Sel1 repeat proteins are built from short helical repeats, and the target here is one of them: the Sel1 repeat family protein from *Sulfuriferula nivalis*, or possibly a single domain of it. The binder is a nanobody, a single antibody domain that usually grips its target with three loops, called CDR1, CDR2 and CDR3. Every structure here is modelled, and whether a mutation strengthens binding, weakens it or leaves it alone was also judged by computation, not at the bench.

Target sequence: MGWTLTLYQQSATQGYAPAQFQLGIMYDFGKGVQQDYVKAMNWYQKAADQGIAGAQNNLGFIYAKGKGVPQDYIQAMKWYMLAVNNGFTPAMQNMQNIKQLGVAVENGI

Starting nanobody: QVQLQESGGGLVQAGGSLRLSCAASGGTFSIDAMAWFRQAPGKAREFAAGIDWNTGSTDYEDSVKGRFTISRDNAKNTMYLQMNSLKPEDTAVYYCAASDYYRYGNRFAEERMDYWGKGTQVTVSS

Computed backbone of the complex, before any changes:
């Protein structure tokens, strides 16, 4: 576990986007490290800025639920849209879920 | 707030069957996934079975594969767990859990479930 974390950390610090994404996942889910949404978000941000669609989707999730940051559906939609544009089609359902919340709130449900 | 209500637990002899139900109500109904977790006496709670709410795709922990079947009724917002060929090792409190957004990674991870039921006891006697 420590060897695997160290290798990902070295690669991620050098700017390797897949390692940045993997570190984000490790902190997001508490795999081999203590779970930490702020650290997860920071690593996801670096990978997402380099076009990693899974990281873009998971950033969208963090904003949609307000995990370690204030909830922000506008930011969530932005990141989900980027994920879809980069080929991560499951983010389309996340976008629809946010849209349905807006309609439900507006219609008094 | 989404509320999850389990039912169907009980006492059964080894080799028998039970069917658990979990009804979701209240709050937002944009369910992404639902799952059953179980906690045996003195053990950590563990994933047992999960289902993608939109596609119906399922996943199972290895020790229950082939014996447990998860299913859903989207119209009733209800998930089911058919448990066949039950063993004493299946004795546990079974919890219903749900999430409302897809996230890449471990989709059925315990720490990623947004809503939890109170649990229902399943006891399998030898």
């Amino acid at each position: 576990m420590g060897w695997t974390l160290t290798l990902y950390q070295q690669s991620a610090t050098q700017g390797y986007a897949p390692a940045q994404f993997q570190l984000g996942i490790m902190y997001d889910f508490g795999k081999g490290v203590q779970q930490d949404y702020v650290k997860a978000m920071n690593w996801y941000q670096k990978a997402a800025d380099q076009g990693i669609a899974g990281a873009q989707n998971n950033l969208g999730f963090i904003y949609a639920k307000g995990k370690g940051v204030p909830q922000d559906y506008i930011q969530a939609m932005k990141w989900y849209m980027l994920a879809v544009n980069n080929g991560f089609t499951p983010a389309m359902q996340n976008m629809q879920n946010i849209k349905q919340l807006g309609v439900a709130v507006e219609n008094g449900i | 707030q989404v509320q999850l209500q389990e039912s169907g637990g009980g006492l059964v002899q080894a080799g028998g069957s039970l069917r658990l139900s979990c009804a979701a109500s209240g709050g937002t109904f944009s369910i992404d996934a639902m799952a059953w977790f179980r906690q045996a006496p003195g053990k950590a709670r563990e994933f047992a079975a999960g289902i993608d709410w939109n596609t119906g795709s399922t996943d199972y922990e290895d020790s229950v594969k082939g014996r447990f079947t998860i299913s859903r009724d989207n119209a009733k917002n209800t998930m089911y767990l058919q448990m066949n060929s039950l063993k004493p090792e299946d004795t546990a409190v079974y919890y219903c859990a749900a999430s409302d957004y897809y996230r890449y990674g471990n989709r059925f991870a315990e720490e990623r479930m947004d809503y939890w039921g109170k649990g229902t006891q399943v006891t399998v006697s030898s």

Residues are numbered sequentially along each chain. The starting design has a long CDR3 rich in tyrosine and charged residues, including Asp100, Arg103, Tyr104, Asn106, Arg112 and Asp114. How it sits is an open question: the model finds no placement on the target that can be trusted, so its contacts can't be read residue by residue. It serves as the first baseline. Each variant is compared with the baseline of the moment and replaces it only if its predicted affinity is higher.

## R103K and Y104H

What happens when two neighbors in CDR3 are swapped for smaller relatives, Arg103 for lysine and Tyr104 for histidine? Neither original residue has a dependable contact to lose. Predicted affinity is lower, and the baseline stays. The new residues have no reliable placement either, so the contacts offer no explanation, and the two mutations can't be told apart.

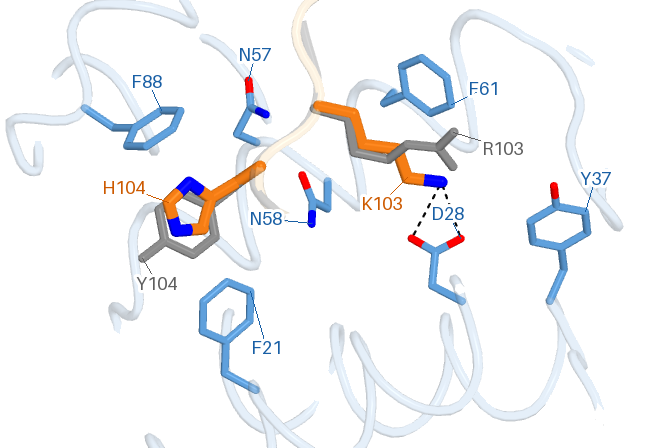
Close-up of R103K and Y104H near target residues Phe21, Asp28, Asn58, Phe61 and Phe88, with the old side chains gray, the new ones orange and the target's residues blue. In every panel, a dashed line is a polar contact in that particular model; some don't hold up in repeat predictions, and the text doesn't count them.

## D100L and N106D

Can CDR3 trade a charge at one position for a charge at another? D100L removes an acid, while N106D adds one; neither original residue has a trustworthy contact. Predicted affinity is higher, and this variant becomes the baseline. Leu100 now makes a backbone hydrogen bond to the target's Asn97, and Asp106 packs against the target's Phe29. The pair arrived together, so neither mutation can claim the gain.

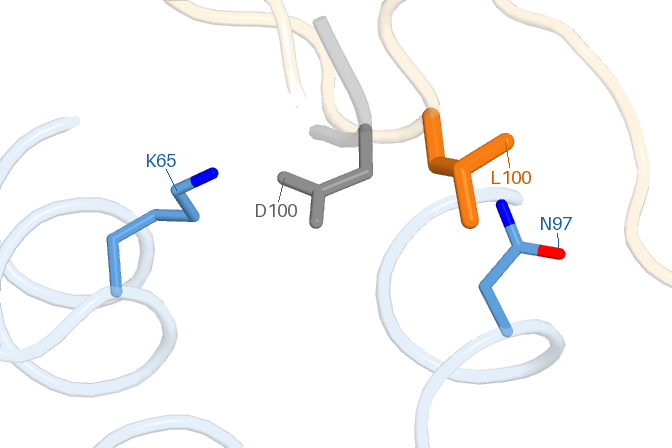
Close-up of D100L, with target residues Lys65 and Asn97.

## F29S and L100E

How much does the interface rely on greasy side chains here? In CDR1, the binder's Phe29 packs on the target's Asn97, Gln100 and Leu101; in CDR3, Leu100 holds its backbone hydrogen bond to Asn97. This variant makes them serine and glutamate. Predicted affinity is lower, so the baseline is kept. Neither new residue has a dependable contact. Losing the aromatic ring probably hurts, but this pair alone can't show which mutation matters.

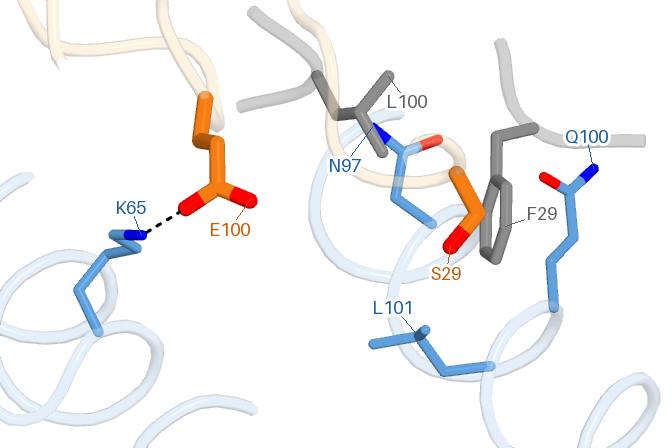
Close-up of F29S and L100E, with target residues Lys65, Asn97, Gln100 and Leu101.

## Y102L

Does Tyr102 need its ring? This CDR3 residue packs on the target's Phe88 and Pro90, and its backbone hydrogen-bonds to Asn57 and Asn94. Y102L keeps some greasy bulk but drops the ring and its hydroxyl. The variant's predicted affinity is lower, and the baseline doesn't change. None of the old contacts can be read with confidence afterward, perhaps because leucine is a poorer substitute for tyrosine's mix of aromatic and polar character.

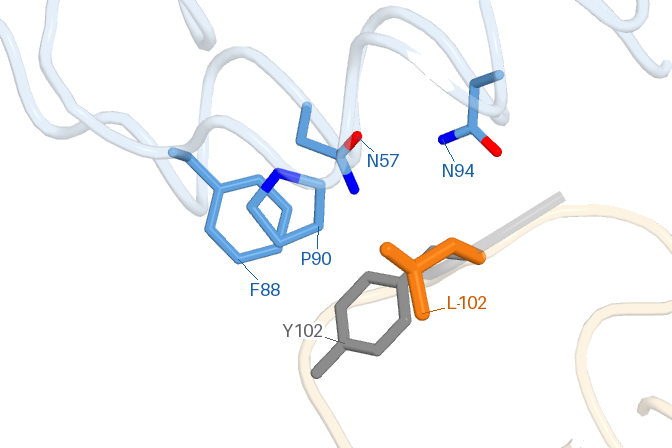
Close-up of Y102L, with target residues Asn57, Phe88, Pro90 and Asn94.

## F29S

What does the serine mutation do without a partner? The binder's Phe29 still packs on the target's Asn97, Gln100 and Leu101, and F29S is now the only change. Predicted affinity is again lower, and the baseline remains. Serine has no reliable contact in the model. It is small and polar, so it likely can't replace the packing that phenylalanine provides beside Leu101.

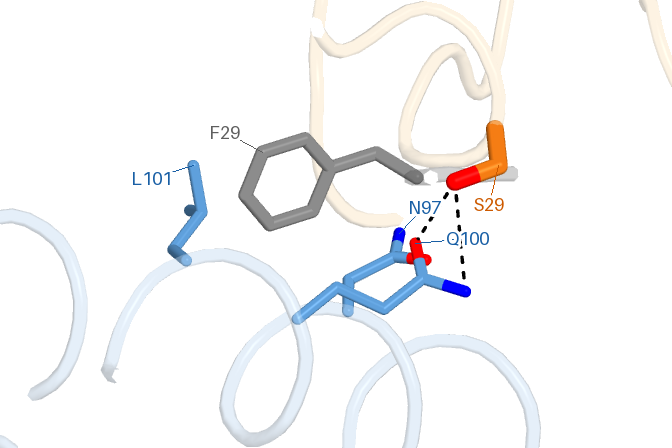
Close-up of F29S, with target residues Asn97, Gln100 and Leu101.

## D114V

Is the acid near the end of CDR3 replaceable by something greasy? Asp114 packs on the target's Lys65 and forms a salt bridge with it. D114V removes the charge. Predicted affinity is far lower, and the baseline holds. Valine has no dependable contact, and being uncharged it can't pair with a lysine, which is the likely reason for so large a drop.

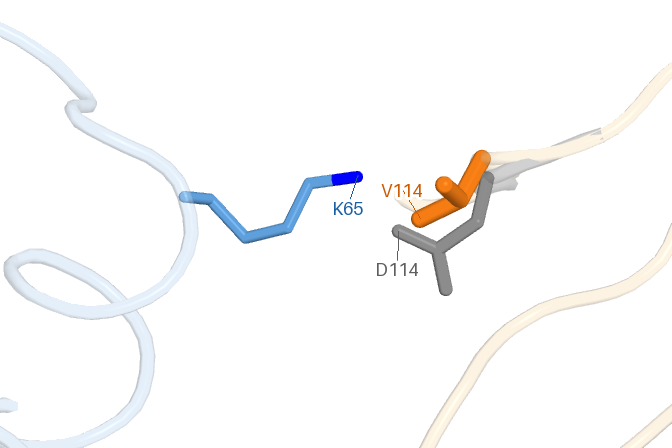
Close-up of D114V laid onto the earlier design's pose, with target residue Lys65.

## D32N

Does a charge matter where contact is slight? Asp32, in CDR1, comes only marginally near the target's Gln93. D32N keeps the size almost the same and removes the negative charge. Predicted affinity is lower, so the baseline is unchanged. Asn32 has no reliable contact, and so faint an original one doesn't explain the loss.

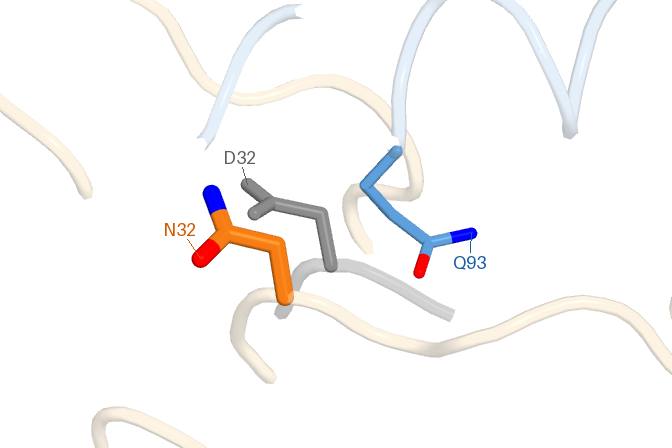
Close-up of D32N, with target residue Gln93.

## Y104V

Would a smaller greasy residue suit position 104? Tyr104 packs on the target's Phe21, Ile25 and Phe88, with a backbone hydrogen bond to Asn58. Y104V trims the ring to a compact branched side chain. Predicted affinity is higher, and the valine variant becomes the baseline. Val104 keeps Phe21, Phe88 and the backbone bond but gives up Ile25. In CDR1, the binder's Phe29 loses Asn97 and Gln100 and Thr28 loses a hydrogen bond to Gln100, while Val2 gains Leu101. The contact tally doesn't account for the gain; a compact side chain may simply fit better.

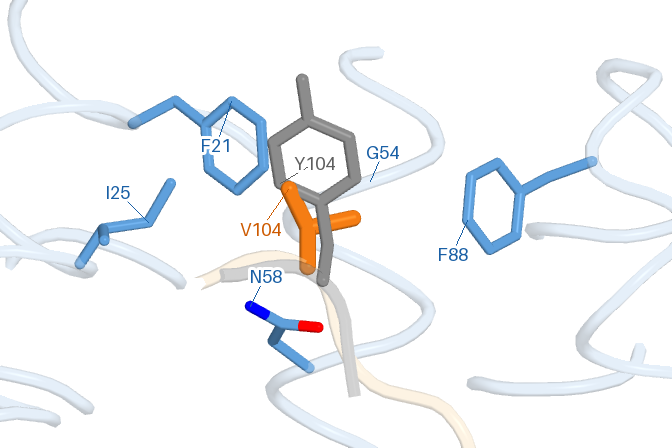
Close-up of Y104V, with target residues Phe21, Ile25, Gly54, Asn58 and Phe88.

## R112Y

What if a positive charge gives way to an aromatic ring? Arg112, late in CDR3, makes only a glancing approach to the target's Phe29. R112Y swaps it for tyrosine. Predicted affinity is far higher, and the baseline moves to this variant. Tyr112 hydrogen-bonds to the target's Asp28 and packs on Phe29, Phe61 and Lys67. The CDR1 contacts lost with Y104V return, while Val2 lets go of Leu101. An aromatic side chain likely suits the two phenylalanines better than arginine does.

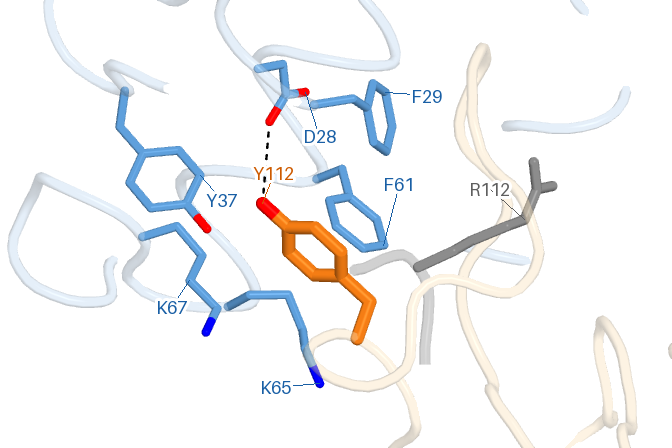
Close-up of R112Y, with target residues Asp28, Phe29, Phe61, Lys65 and Lys67.

## F29L and D106E

Can both residues be exchanged for close relatives? The binder's Phe29 packs on the target's Asn97, Gln100 and Leu101, and Asp106 packs on the target's Phe29. F29L keeps a greasy side chain; D106E keeps the acid and lengthens it. Predicted affinity is essentially unchanged, and the baseline stays in place. Leu29 retains Asn97 and Leu101, while Glu106 adds a salt bridge to Lys31. Conserved chemistry probably explains the tie, though opposing effects could be hidden in the pair.

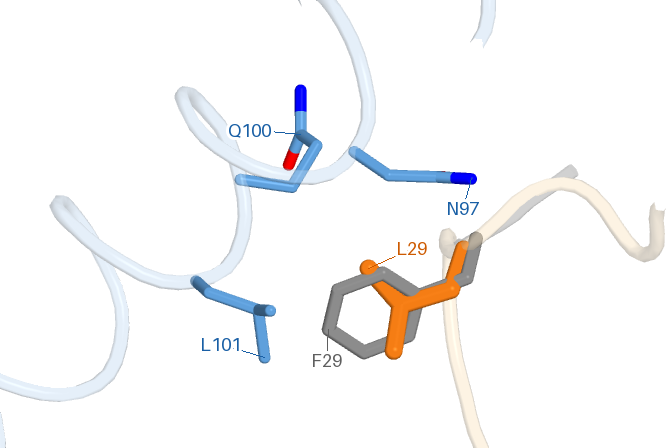
Close-up of F29L, with target residues Asn97, Gln100 and Leu101.

## M113F

Can a residue that doesn't touch the target still matter? Met113 has no steady contact with it. M113F puts an aromatic ring there. Predicted affinity is higher, and this variant is the new baseline. Phe113 doesn't touch the target either. Elsewhere, Tyr101 gains packing on Lys65 and Arg103 on Asn58, while the binder's Phe29 again loses Asn97 and Gln100. Any benefit is presumably indirect, and the contacts don't show how it arises.

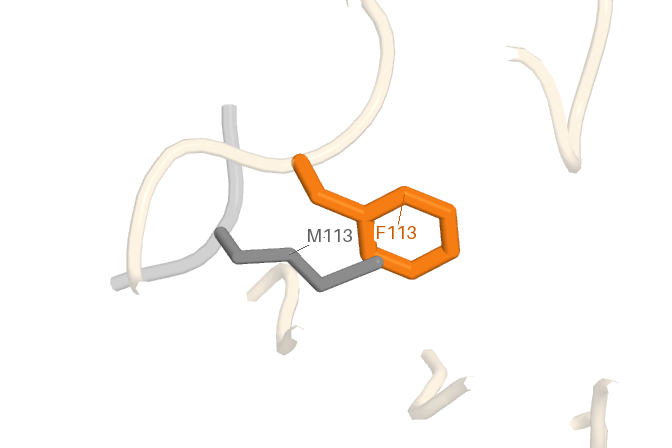
Close-up of M113F, where no target residue is close enough to be drawn.

## F29S and D114Q

Does a polar but neutral side chain do the job of Asp114? The acid now packs on the target's Lys65 and has its salt bridge with Lys67. D114Q removes the charge, and F29S takes away the binder's packing on Leu101. Predicted affinity is far lower; the baseline is retained. Neither replacement has a trustworthy contact. Loss of the acid beside two lysines is a likely contributor, but the two mutations aren't separated here.

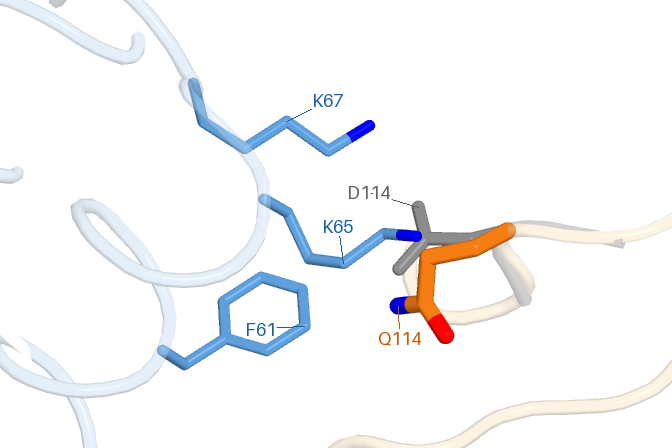
Close-up of D114Q laid onto the earlier design's pose, with target residues Phe61, Lys65 and Lys67.

## D114Y

Might an aromatic ring work at position 114 instead? Asp114 still packs on Lys65 and pairs with Lys67, and D114Y is the only mutation. Predicted affinity is far lower, leaving the baseline as it was. Tyr114 has no reliable contact. Like valine, tyrosine lacks the negative charge that the lysines appear to favor.

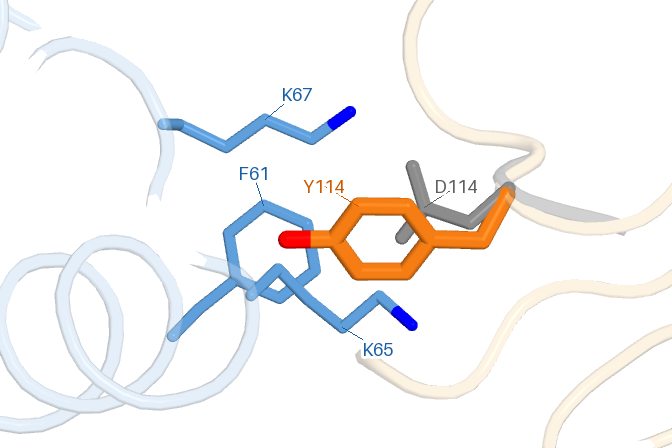
Close-up of D114Y laid onto the earlier design's pose, with target residues Phe61, Lys65 and Lys67.

## S30Y

Does a bigger side chain help in CDR1? Ser30 packs on the target's Gln93, and its backbone hydrogen-bonds to Asn97. S30Y adds a large ring. Predicted affinity barely moves, and the baseline carries on. Tyr30 keeps both contacts and adds packing on Gln96 and Asn97, while Tyr101 reaches Tyr80 and Leu101. Extra contact, it seems, doesn't always translate into a predicted gain.

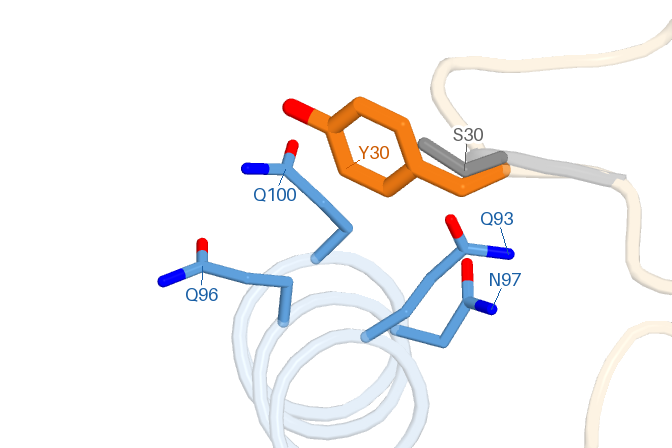
Close-up of S30Y, with target residues Gln93, Gln96, Asn97 and Gln100.

## V104Y and D106N

What if tyrosine returns to position 104 while position 106 loses its charge? Val104 packs on Phe21 and Phe88 and has a backbone hydrogen bond to Asn58; Asp106 packs on the target's Phe29 and pairs with Lys31. Predicted affinity is lower, and the baseline stands. Tyr104 regains Ile25 but loses Phe88, and Asn106 keeps Phe29 without the salt bridge. Either change could be responsible, though Y104V raised predicted affinity earlier.

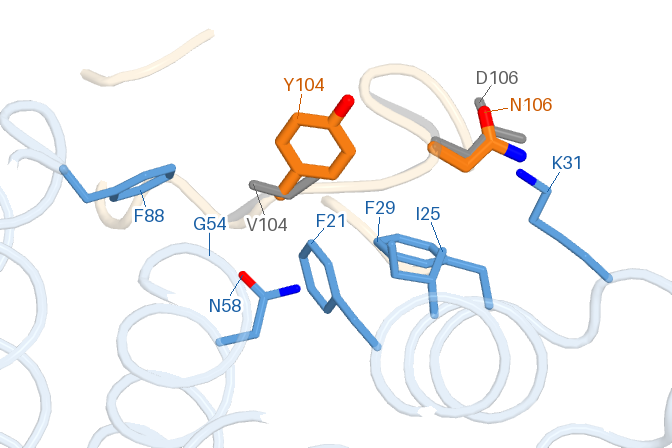
Close-up of V104Y and D106N, with target residues Phe21, Ile25, Phe29, Lys31, Asn58 and Phe88.

## I31L

Does the shape of a greasy side chain matter at position 31? Ile31, in CDR1, meets the target through a backbone hydrogen bond to Gln93. I31L moves the branch without changing the size. Predicted affinity is about level, and the baseline is not replaced. The backbone bond survives, which fits a position where the side chain itself makes no listed contact.

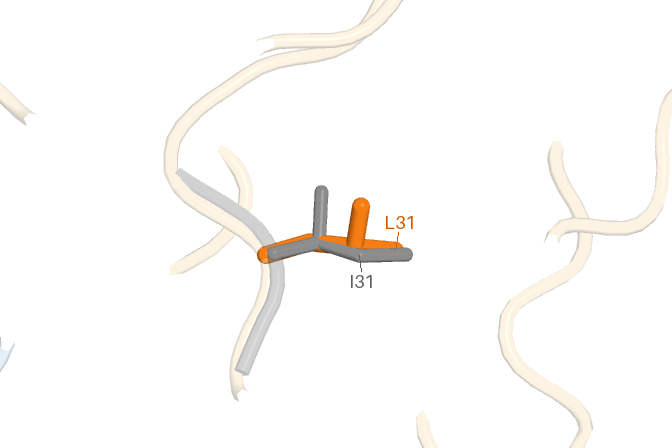
Close-up of I31L, where no target residue is close enough to be drawn.

## D106V

Is the salt bridge at position 106 essential? Asp106 packs on the target's Phe29 and pairs with Lys31. D106V gives up the charge for a greasy side chain. Predicted affinity stays roughly where it was, and so does the baseline. Val106 packs on both Phe29 and Lys31, so packing may make up for the lost charge pairing.

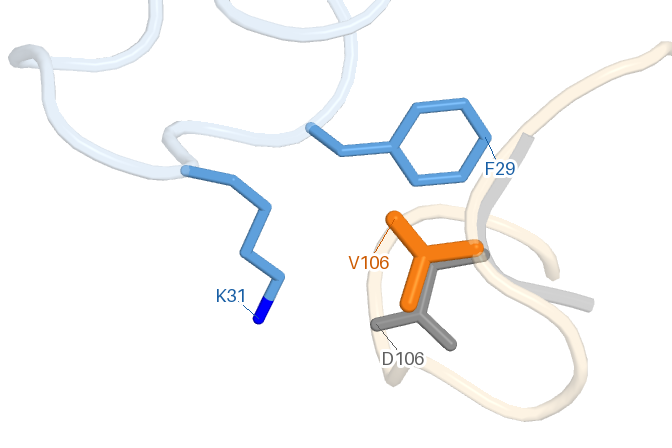
Close-up of D106V, with target residues Phe29 and Lys31.

## Y102S

What if Tyr102 is cut down to a small polar residue? It packs on Phe88 and Pro90, and its backbone hydrogen-bonds to Asn57 and Asn94. Y102S removes the ring. Predicted affinity is much the same, and the baseline is kept. Both backbone bonds remain while the packing goes. Serine shares a hydroxyl with tyrosine, which leucine lacks, but the Y102L variant was built on an earlier baseline, so the comparison is loose.

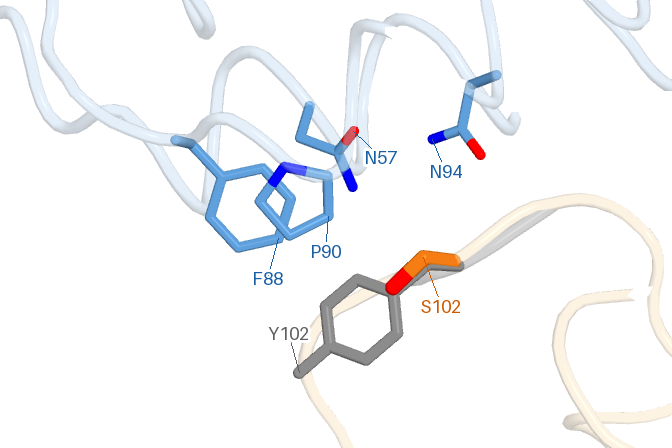
Close-up of Y102S, with target residues Asn57, Phe88, Pro90 and Asn94.

## L100F

Would a ring improve on leucine at position 100? Leu100 contributes a backbone hydrogen bond to Asn97. L100F enlarges the side chain. Predicted affinity is lower, and the baseline is not updated. The backbone bond persists, so the listed contacts don't explain the drop; the extra bulk may be unwelcome.

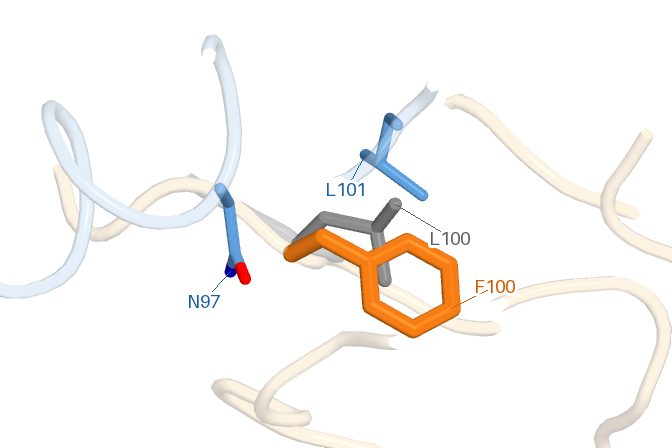
Close-up of L100F, with target residues Asn97 and Leu101.

## The design that results

The best design is the M113F variant, which carries D100L, Y104V, N106D, R112Y and M113F. Its predicted affinity is far higher than the starting design's, and its modelled placement is now a confident one.

Final nanobody: QVQLQESGGGLVQAGGSLRLSCAASGGTFSIDAMAWFRQAPGKAREFAAGIDWNTGSTDYEDSVKGRFTISRDNAKNTMYLQMNSLKPEDTAVYYCAASLYYRVGDRFAEEYFDYWGKGTQVTVSS

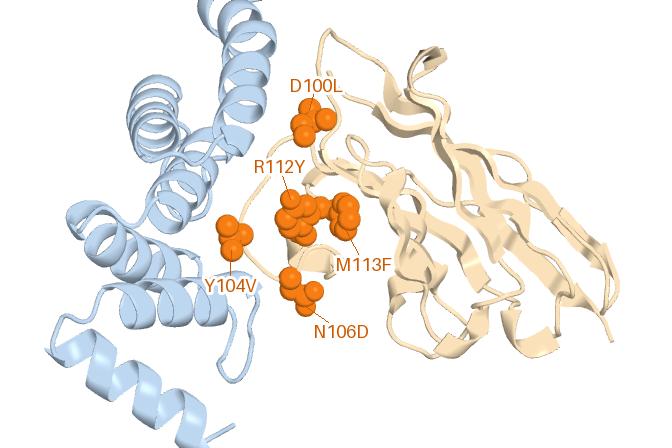
The whole final complex, with the target pale blue, the binder pale orange and the side chains that differ from the start shown as orange spheres.

## What this target wants from a binder

The predicted site combines greasy surface with lysines, and CDR3 does most of the work. The clearest preference is for an acid at position 114, near Lys65 and Lys67: valine and tyrosine each cost a great deal alone, as did glutamine alongside F29S. At position 106 the acid pairs with Lys31, but valine holds level, so charge there looks optional.

For the greasy surface, the predictions favor tyrosine over arginine at 112, near the target's Phe29, and compact valine over tyrosine at 104, near Phe21 and Phe88. The binder's position 29 wants a greasy side chain beside Leu101: serine alone lowers predicted affinity, while leucine holds level, though only tested with D106E. Leucine at 100 is favored over phenylalanine, but its advantage over the original aspartate was only seen together with N106D. Tyr101 was never varied, yet it packs broadly, on Phe61, Lys65, Asn94, Asn97 and Ile98.

Other positions teach caution. Phenylalanine at 113 helps without touching the target, and Asp32 is best left alone although its contact is faint. Positions 30 and 31 tolerate the changes tried, and 102 accepts serine but not, on an earlier baseline, leucine. Overall, the predictions favor keeping the acid by the lysines, matching greasy side chains to the space available, and not counting on added contacts alone to improve binding.